Target, a thioesterase family protein from Micrococcales: MPRSMHRNIVPADGPDQPQRRFRCEIPVRWSDQDVNGHVNNARVVTLMEEARLLWLNRRAASAGVESFSHPKFVVALNVDFLKPISYGPALELCLAISRIGTSSFTVSYEASQDTHTVFRASTVLVVIDRSSGRPRALHAEEIAYLTGYTTLDHEANNIGETND

Starting design, an 84-residue minibinder: GDAWRFTLRRPADMATVIVEAPALSPAEMRDVAEIVLANVPPGSRVLVIIRPPADADDPDAPAEVQRWSVDDDGKLRIDGRELD

Predicted structure:
Amino acid sequence: MPRSMHRNIVPADGPDQPQRRFRCEIPVRWSDQDVNGHVNNARVVTLMEEARLLWLNRRAASAGVESFSHPKFVVALNVDFLKPISYGPALELCLAISRIGTSSFTVSYEASQDTHTVFRASTVLVVIDRSSGRPRALHAEEIAYLTGYTTLDHEANNIGETND
Amino acid sequence: GDAWRFTLRRPADMATVIVEAPALSPAEMRDVAEIVLANVPPGSRVLVIIRPPADADDPDAPAEVQRWSVDDDGKLRIDGRELD
Repeated sequence: MPRSMHRNIVPADGPDQPQRRFRCEIPVRWSDQDVNGHVNNARVVTLMEEARLLWLNRRAASAGVESFSHPKFVVALNVDFLKPISYGPALELCLAISRIGTSSFTVSYEASQDTHTVFRASTVLVVIDRSSGRPRALHAEEIAYLTGYTTLDHEANNIGETND
Repeated sequence: GDAWRFTLRRPADMATVIVEAPALSPAEMRDVAEIVLANVPPGSRVLVIIRPPADADDPDAPAEVQRWSVDDDGKLRIDGRELD
């Protein structure tokens, strides 16, 4: 049951600080490598999902937003694979909300190892009414939770690839 | 490895995948297949569009279009043939 086993994904943000972004640190396991010593790019999408579960299911429930444990469907996924992920350094993953719609929202992802970006991504999620199977409107408490993670800094998405 | 982009959209019972890369290696094609299998339910049809990146030397080069499907056993088929 590899997918049911929790990775040791550790939140990297403090509970008392403004939460413009959800940060987590993901250990890169030996078993994540292919025969060339690089992490399989398909594993990236699984890691993104696991981070969302921690953020939008577990963390949100602890904050009193229990409706986010209900179904959400990924209706769009985009990944820019910029550099291979190496075994050794932990993967630092930074999630934010870039758009909130009526029944959907967009999560943005930036991942780095040793300060260089290895991938950027986005997912569009639709919240689902469990009884009808159709999209539903976001609840006010869900919007409030997501708004706390909405990035206000558009220039952070510019060409500023910092190289040490 | 060279940078490349993967896009998946599922607005209905058919998924659309767009891959933008200067060239796809066999390993990258395998990664694309694995991402599709992980994110597309069995019984789905998948339209796969492979094209050069927007900043390529010849951005007007024709896109390659493939029709994939995921059968009930979770296997990919490309234009009706099973992918190994």

The site combines an exposed target strand, around Val75 to Phe81, with a helical patch containing Asn41, Ala42 and Val45. The binder's first strand pairs with that target strand through backbone hydrogen bonds, while its first helix lies against the patch and the neighboring Asn40. All structures and binding effects here come from computation, not measurement.

## Mutant 1: position 8

The p.Leu8Val mutant is predicted to bind far less tightly than the starting design, and is dropped. Binder Leu8 makes a backbone hydrogen bond to target Leu77. Valine could make the same bond, yet no reliable complex emerges, so the contacts leave this loss unexplained.

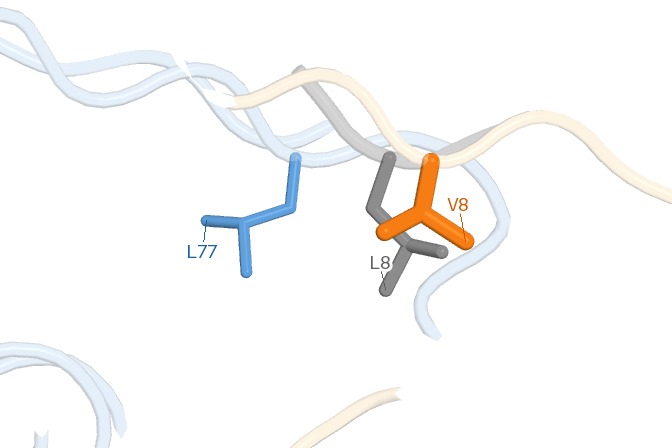
The p.Leu8Val mutation beside target Leu77, with the old side chain gray, the new one orange and target residues blue. The close-ups each come from a single predicted structure, whose polar contacts are dashed; the text follows the consensus of the predictions, so the two can differ.

## Mutant 2: position 4

For p.Trp4Val, the computed result is much weaker binding. Binder Trp4 rests against target Asn41 and Phe81 and pairs with the Phe81 backbone. The mutant has no trustworthy pose, perhaps because valine cannot cover the surface an aromatic ring does. Trp4 stays.

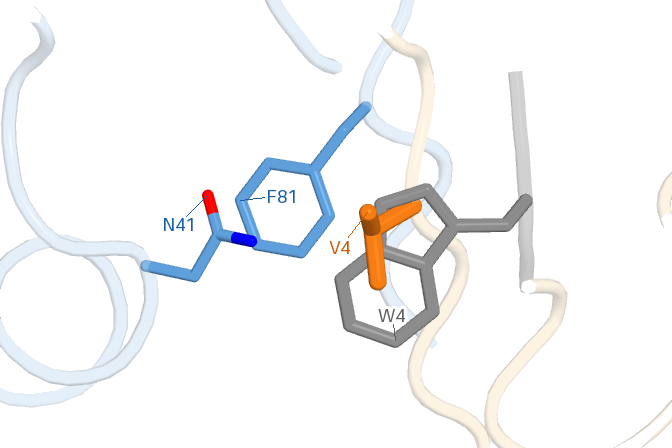
The p.Trp4Val mutation with target Asn41 and Phe81.

## Mutant 3: positions 1, 8 and 35

In predicted binding, p.Gly1Lys with p.Leu8Met and p.Ile35Val is a large step backward. Binder Gly1 only grazes target Pro84, but Leu8 belongs to the paired strand and Ile35 packs against target Ala42 and Val45. Trimming Ile35 may loosen that packing, though the mutant's placement is uncertain and no mutation is isolated. None is kept.

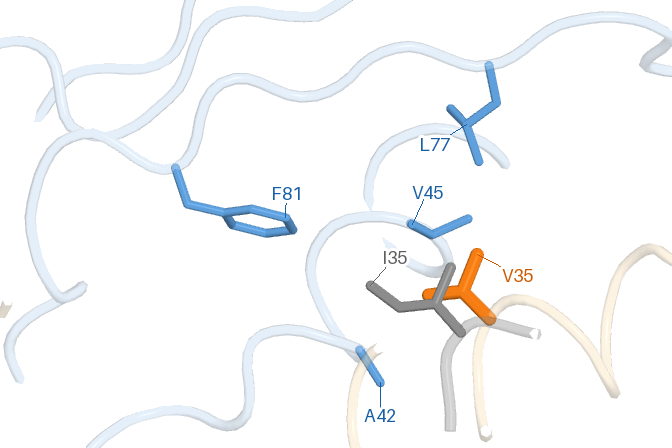
The p.Ile35Val mutation with target Ala42, Val45, Leu77 and Phe81.

## Mutant 4: positions 7, 11 and 34

With p.Thr7Ser, p.Pro11Gly and p.Glu34Asp in place, predicted binding rises sharply. Binder Ser7 preserves threonine's hydrogen bond to target Asn78, and loop position 11 has no lasting contact before or after. The shorter Asp34 largely withdraws from target Asn40 and Ala42, while binder Asp31 gains a hydrogen bond to Asn40. That exchange may help, but the credit cannot be divided. All three carry forward in the new best design so far.

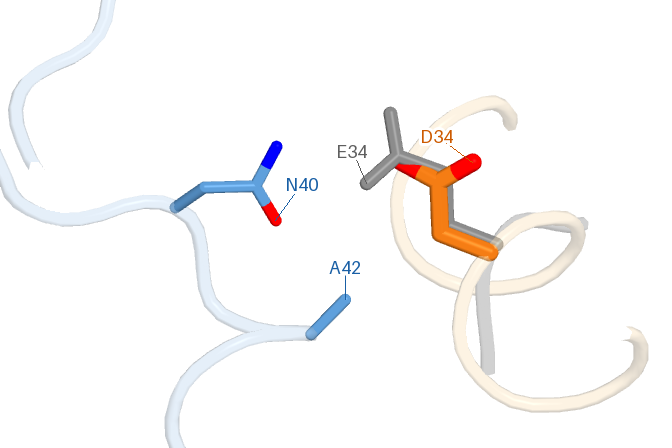
The p.Glu34Asp mutation with target Asn40 and Ala42.

## Mutant 5: position 5

Next comes p.Arg5Glu, predicted to reduce binding greatly. Binder Arg5 forms a salt bridge with target Asp80. Glutamate finds a hydrogen bond and packing at target Asn78, but puts a negative charge near Asp80. Trading attraction for repulsion probably outweighs the new contacts, and Arg5 stays.

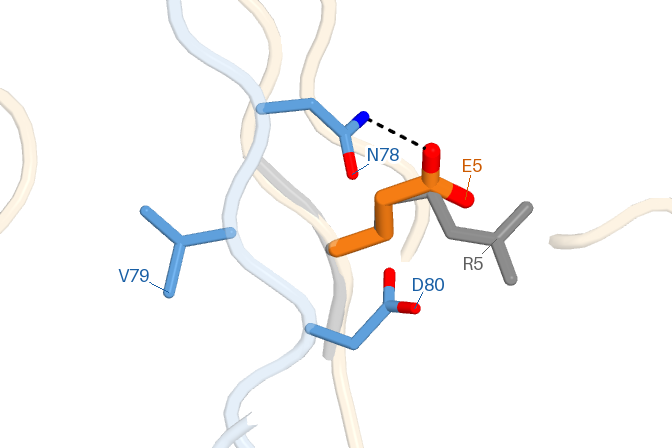
The p.Arg5Glu mutation with target Asn78, Val79 and Asp80.

## Mutant 6: positions 5, 31 and 35

The mutant combining p.Arg5Gln, p.Asp31Tyr and p.Ile35Met is expected to bind far less tightly than the best design so far. Binder Gln5 reduces the salt bridge with target Asp80 to a hydrogen bond. Tyr31 gives up hydrogen bonds to target Asn40 and Asn41 for one to the target's own Asp34, while Met35 keeps isoleucine's packing partners. Binder Ser7 also loses its bond to target Asn78. The polar losses plausibly matter, and the set is discarded.

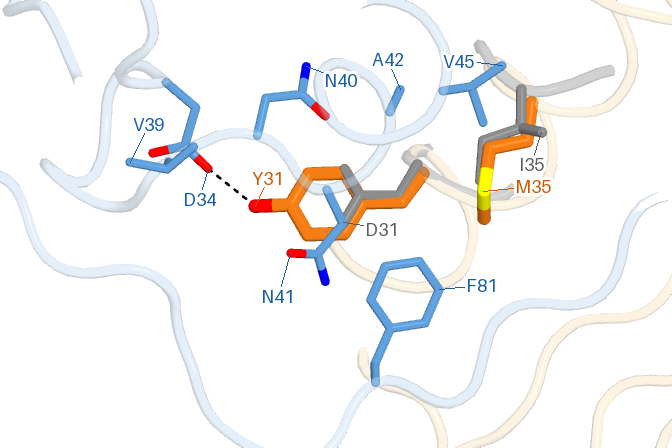
The p.Asp31Tyr and p.Ile35Met mutations with target Asp34, Asn40, Asn41, Ala42, Val45 and Phe81.

## Mutant 7: positions 6, 9 and 35

Computed binding for p.Phe6Tyr with p.Arg9Leu and p.Ile35His is much weaker, so none is retained. Binder Phe6 sits against target Leu77 and Phe81, Ile35 against Ala42, Val45 and Phe81, and Arg9 only brushes Val75 and Ala76. Adding polar groups at 6 and 35 may disturb this hydrophobic patch, although there is no dependable pose to check.

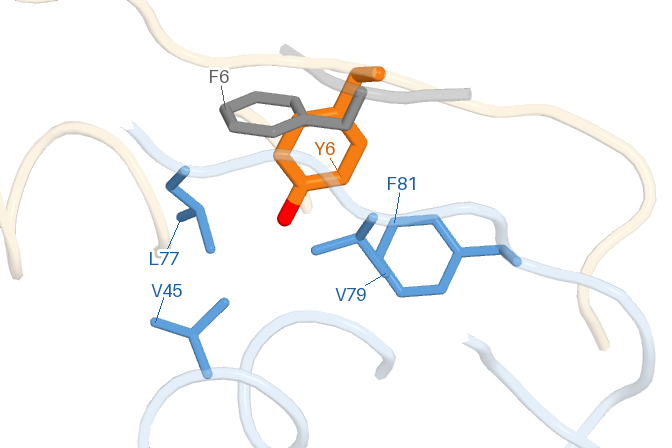
The p.Phe6Tyr mutation, laid onto the earlier design's pose, with target Val45, Leu77, Val79 and Phe81.

## Mutant 8: positions 3, 5 and 6

Together, p.Ala3Leu, p.Arg5Val and p.Phe6Leu are a large predicted setback and are dropped. Binder Ala3 scarcely reaches target Phe81 and Leu82, whereas Arg5 and Phe6 engage the target strand directly. The mutant cannot be placed with confidence. Because valine cannot form the salt bridge to target Asp80, position 5 is a reasonable suspect.

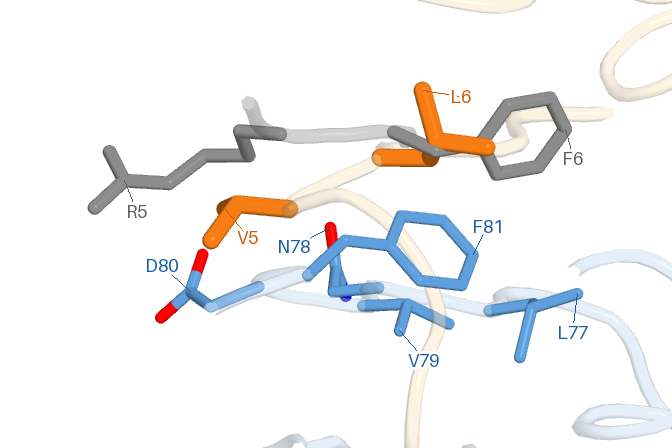
The p.Phe6Leu and p.Arg5Val mutations, laid onto the earlier design's pose, with target Leu77 through Phe81.

## Mutant 9: positions 15, 31 and 44

With p.Ala15Asn, p.Asp31Ser and p.Ser44Ala, modelled binding falls steeply. Binder Ser31 keeps a hydrogen bond to target Asn40 but loses aspartate's bond to Asn41 and its packing on both. Binder Trp4 also leaves Asn41. Positions 15 and 44 make no steady target contact but could affect the binder's fold, so the cause remains open. The set is dropped.

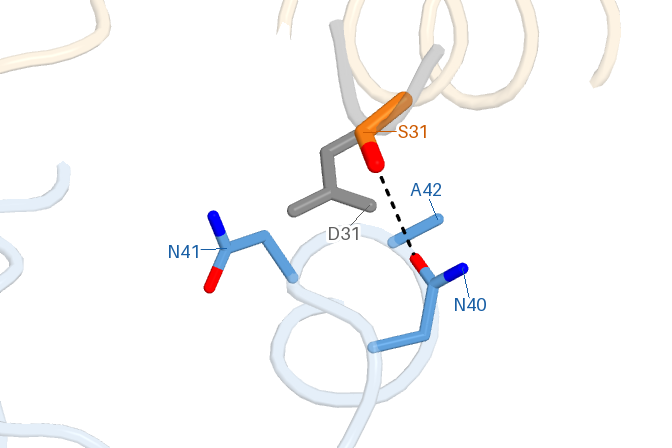
The p.Asp31Ser mutation with target Asn40, Asn41 and Ala42.

## Mutant 10: positions 6, 8 and 9

For p.Phe6Leu with p.Leu8Ile and p.Arg9Lys, the prediction is essentially no effect on binding. Binder Leu6 still touches target Phe81 but no longer Leu77, which Ile8 now packs against, possibly compensating. Both keep their backbone bonds, and Lys9 stays as peripheral as arginine. The best design so far is unchanged.

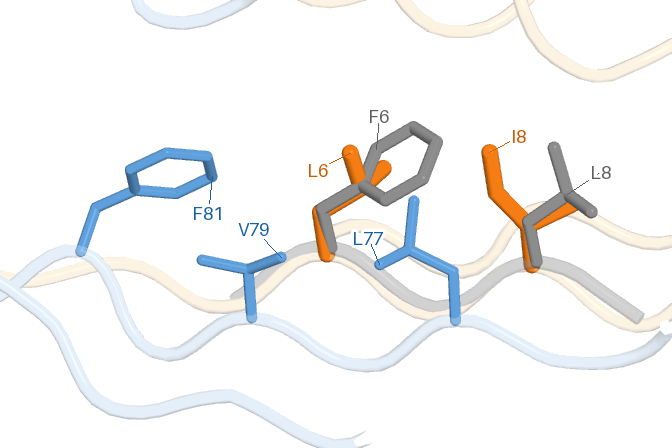
The p.Phe6Leu and p.Leu8Ile mutations with target Leu77, Val79 and Phe81.

## Mutant 11: position 39

The p.Asn39Met mutant is predicted to bind more tightly than the best design so far, and replaces it. On the binder's helix, Asn39 only skims target Val45 and Leu77. Methionine packs against both and reaches Val74. A flexible, nonpolar side chain probably suits this greasy surface better than an amide, even though binder Trp4 loses contact with target Asn41.

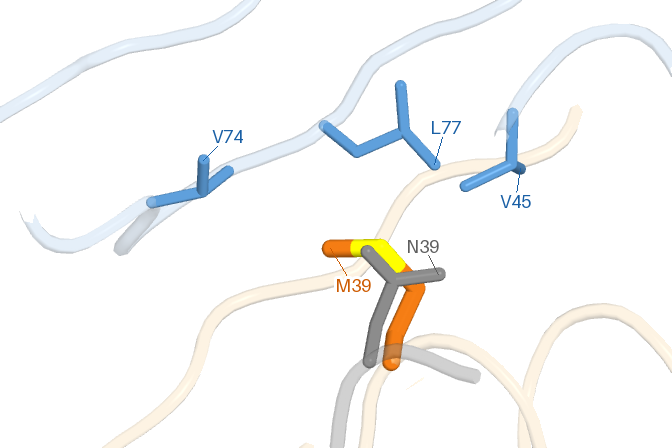
The p.Asn39Met mutation with target Val45, Val74 and Leu77.

## Mutant 12: positions 5, 6 and 34

Computed for p.Arg5Glu with p.Phe6Glu and p.Asp34Tyr: far weaker binding. No credible pose emerges. The mutations reverse the charge facing target Asp80, put an acid where binder Phe6 meets target Leu77, and replace binder Asp34, which now hydrogen-bonds to target Asn40. The first was already costly alone, so we learn little about the others. None is kept.

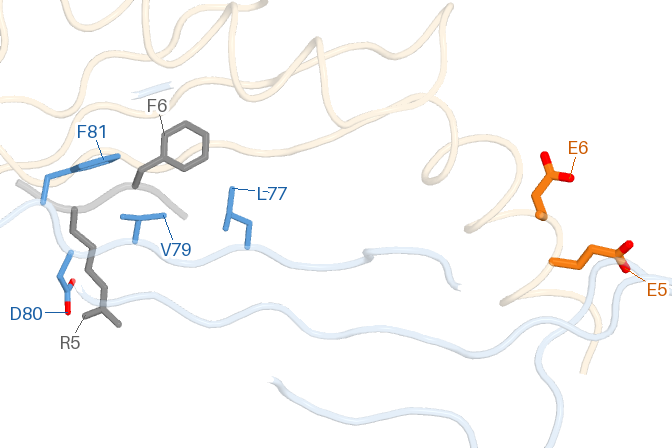
The p.Arg5Glu and p.Phe6Glu mutations, laid onto the earlier design's pose, with target Leu77, Val79, Asp80 and Phe81.

## Mutant 13: positions 34, 39 and 44

In predicted binding, p.Asp34Glu with p.Met39Asn and p.Ser44Thr is a step backward and is discarded. Binder Glu34 trades the hydrogen bond to target Asn40 for packing on Ala42, and Thr44 stays off the interface. Asn39 surrenders methionine's packing on target Val45, Val74 and Leu77, which may be explanation enough.

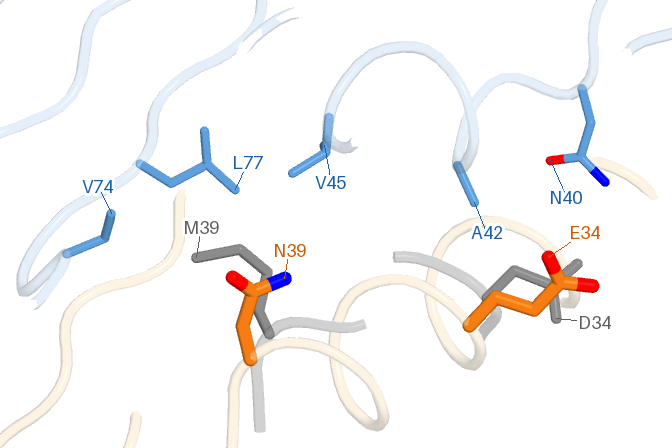
The p.Met39Asn and p.Asp34Glu mutations with target Asn40, Ala42, Val45, Val74 and Leu77.

## Mutant 14: positions 10, 31 and 35

With p.Arg10Lys, p.Asp31Val and p.Ile35Asn, expected binding falls. Binder Lys10 keeps its backbone bond to target Val75 but loses the packing there. Val31 touches target Asn41 and Phe81 but lacks aspartate's hydrogen bonds to His38, Asn40 and Asn41. Asn35 retains only target Val45, losing Ala42 and Phe81. Any of these could contribute, and all are dropped.

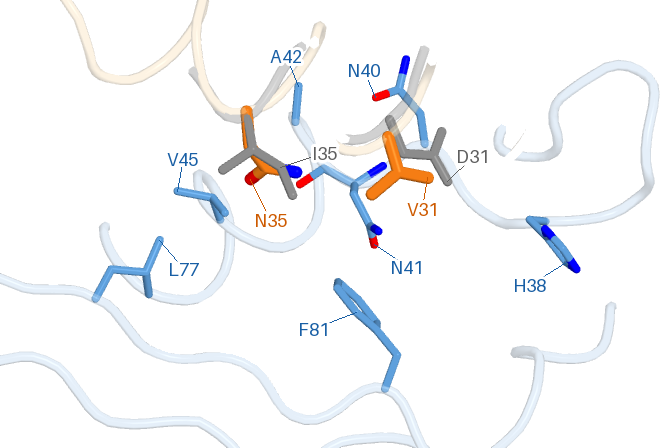
The p.Asp31Val and p.Ile35Asn mutations with target His38, Asn40, Asn41, Ala42, Val45 and Phe81.

## Mutant 15: positions 4, 8 and 27

The combination of p.Trp4Tyr, p.Leu8Tyr and p.Ala27Phe leaves predicted binding about the same and is not adopted. Binder Tyr4 preserves tryptophan's contacts with target Phe81 and adds a hydrogen bond to Asn41, supporting the idea that an aromatic ring suits this position. Tyr8 adds packing on target Ala76 and Leu77, while Phe27 meets Asn36 where alanine met His38.

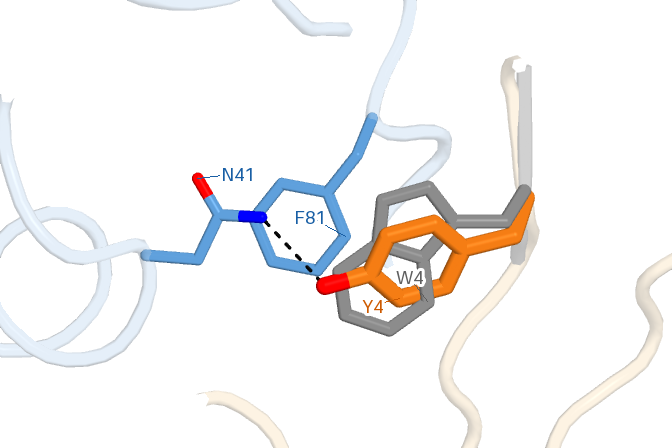
The p.Trp4Tyr mutation with target Asn41 and Phe81.

## Mutant 16: positions 8, 31 and 70

The mutant carrying p.Leu8Ile, p.Asp31Ala and p.Val70Leu is predicted to bind about as tightly as the best design so far, which stays. Binder Ile8 adds packing on target Leu77, and position 70 remains off the interface. Ala31 loses all of aspartate's hydrogen bonds and touches only target Asn41. Those bonds therefore seem dispensable in this setting, a caution against blaming earlier losses on them alone.

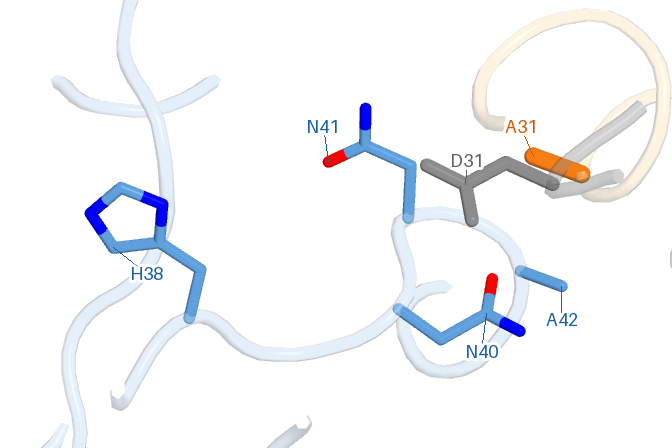
The p.Asp31Ala mutation with target His38, Asn40, Asn41 and Ala42.

## What this target wants

The best design overall is mutant 11, carrying p.Thr7Ser, p.Pro11Gly, p.Glu34Asp and p.Asn39Met. It has a confidently modelled interface and is predicted to bind far better than the start.

Final sequence: GDAWRFSLRRGADMATVIVEAPALSPAEMRDVADIVLAMVPPGSRVLVIIRPPADADDPDAPAEVQRWSVDDDGKLRIDGRELD

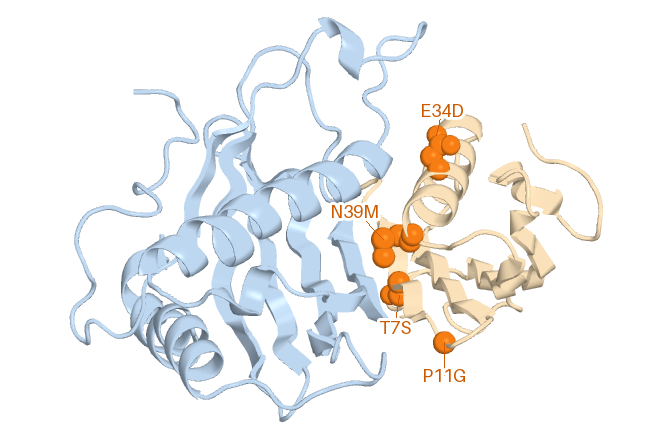
The final complex, with the target pale blue, the binder pale orange and side chains that differ from the start as orange spheres.

The predictions favor a binder strand whose positions 4, 6, 8 and 10 pair with the backbone of target Phe81, Val79, Leu77 and Val75. They prefer an aromatic residue at binder position 4, arginine at 5 facing target Asp80, and a hydrophobic residue at 6. Position 8 accepts leucine and, alongside other mutations, isoleucine or tyrosine.

On the binder's helix, they favor Ile35 against target Ala42, Val45 and Phe81, and Met39 against Val45, Val74 and Leu77. Asp31 and Asp34 suit the polar rim around target Asn40, though Asp31 can be replaced in at least one setting. Ser7, Gly11 and Asp34 are supported as a group.

The predictions argue against valine at binder positions 4 or 8, a negative charge facing target Asp80, and probably polar side chains in the hydrophobic patch.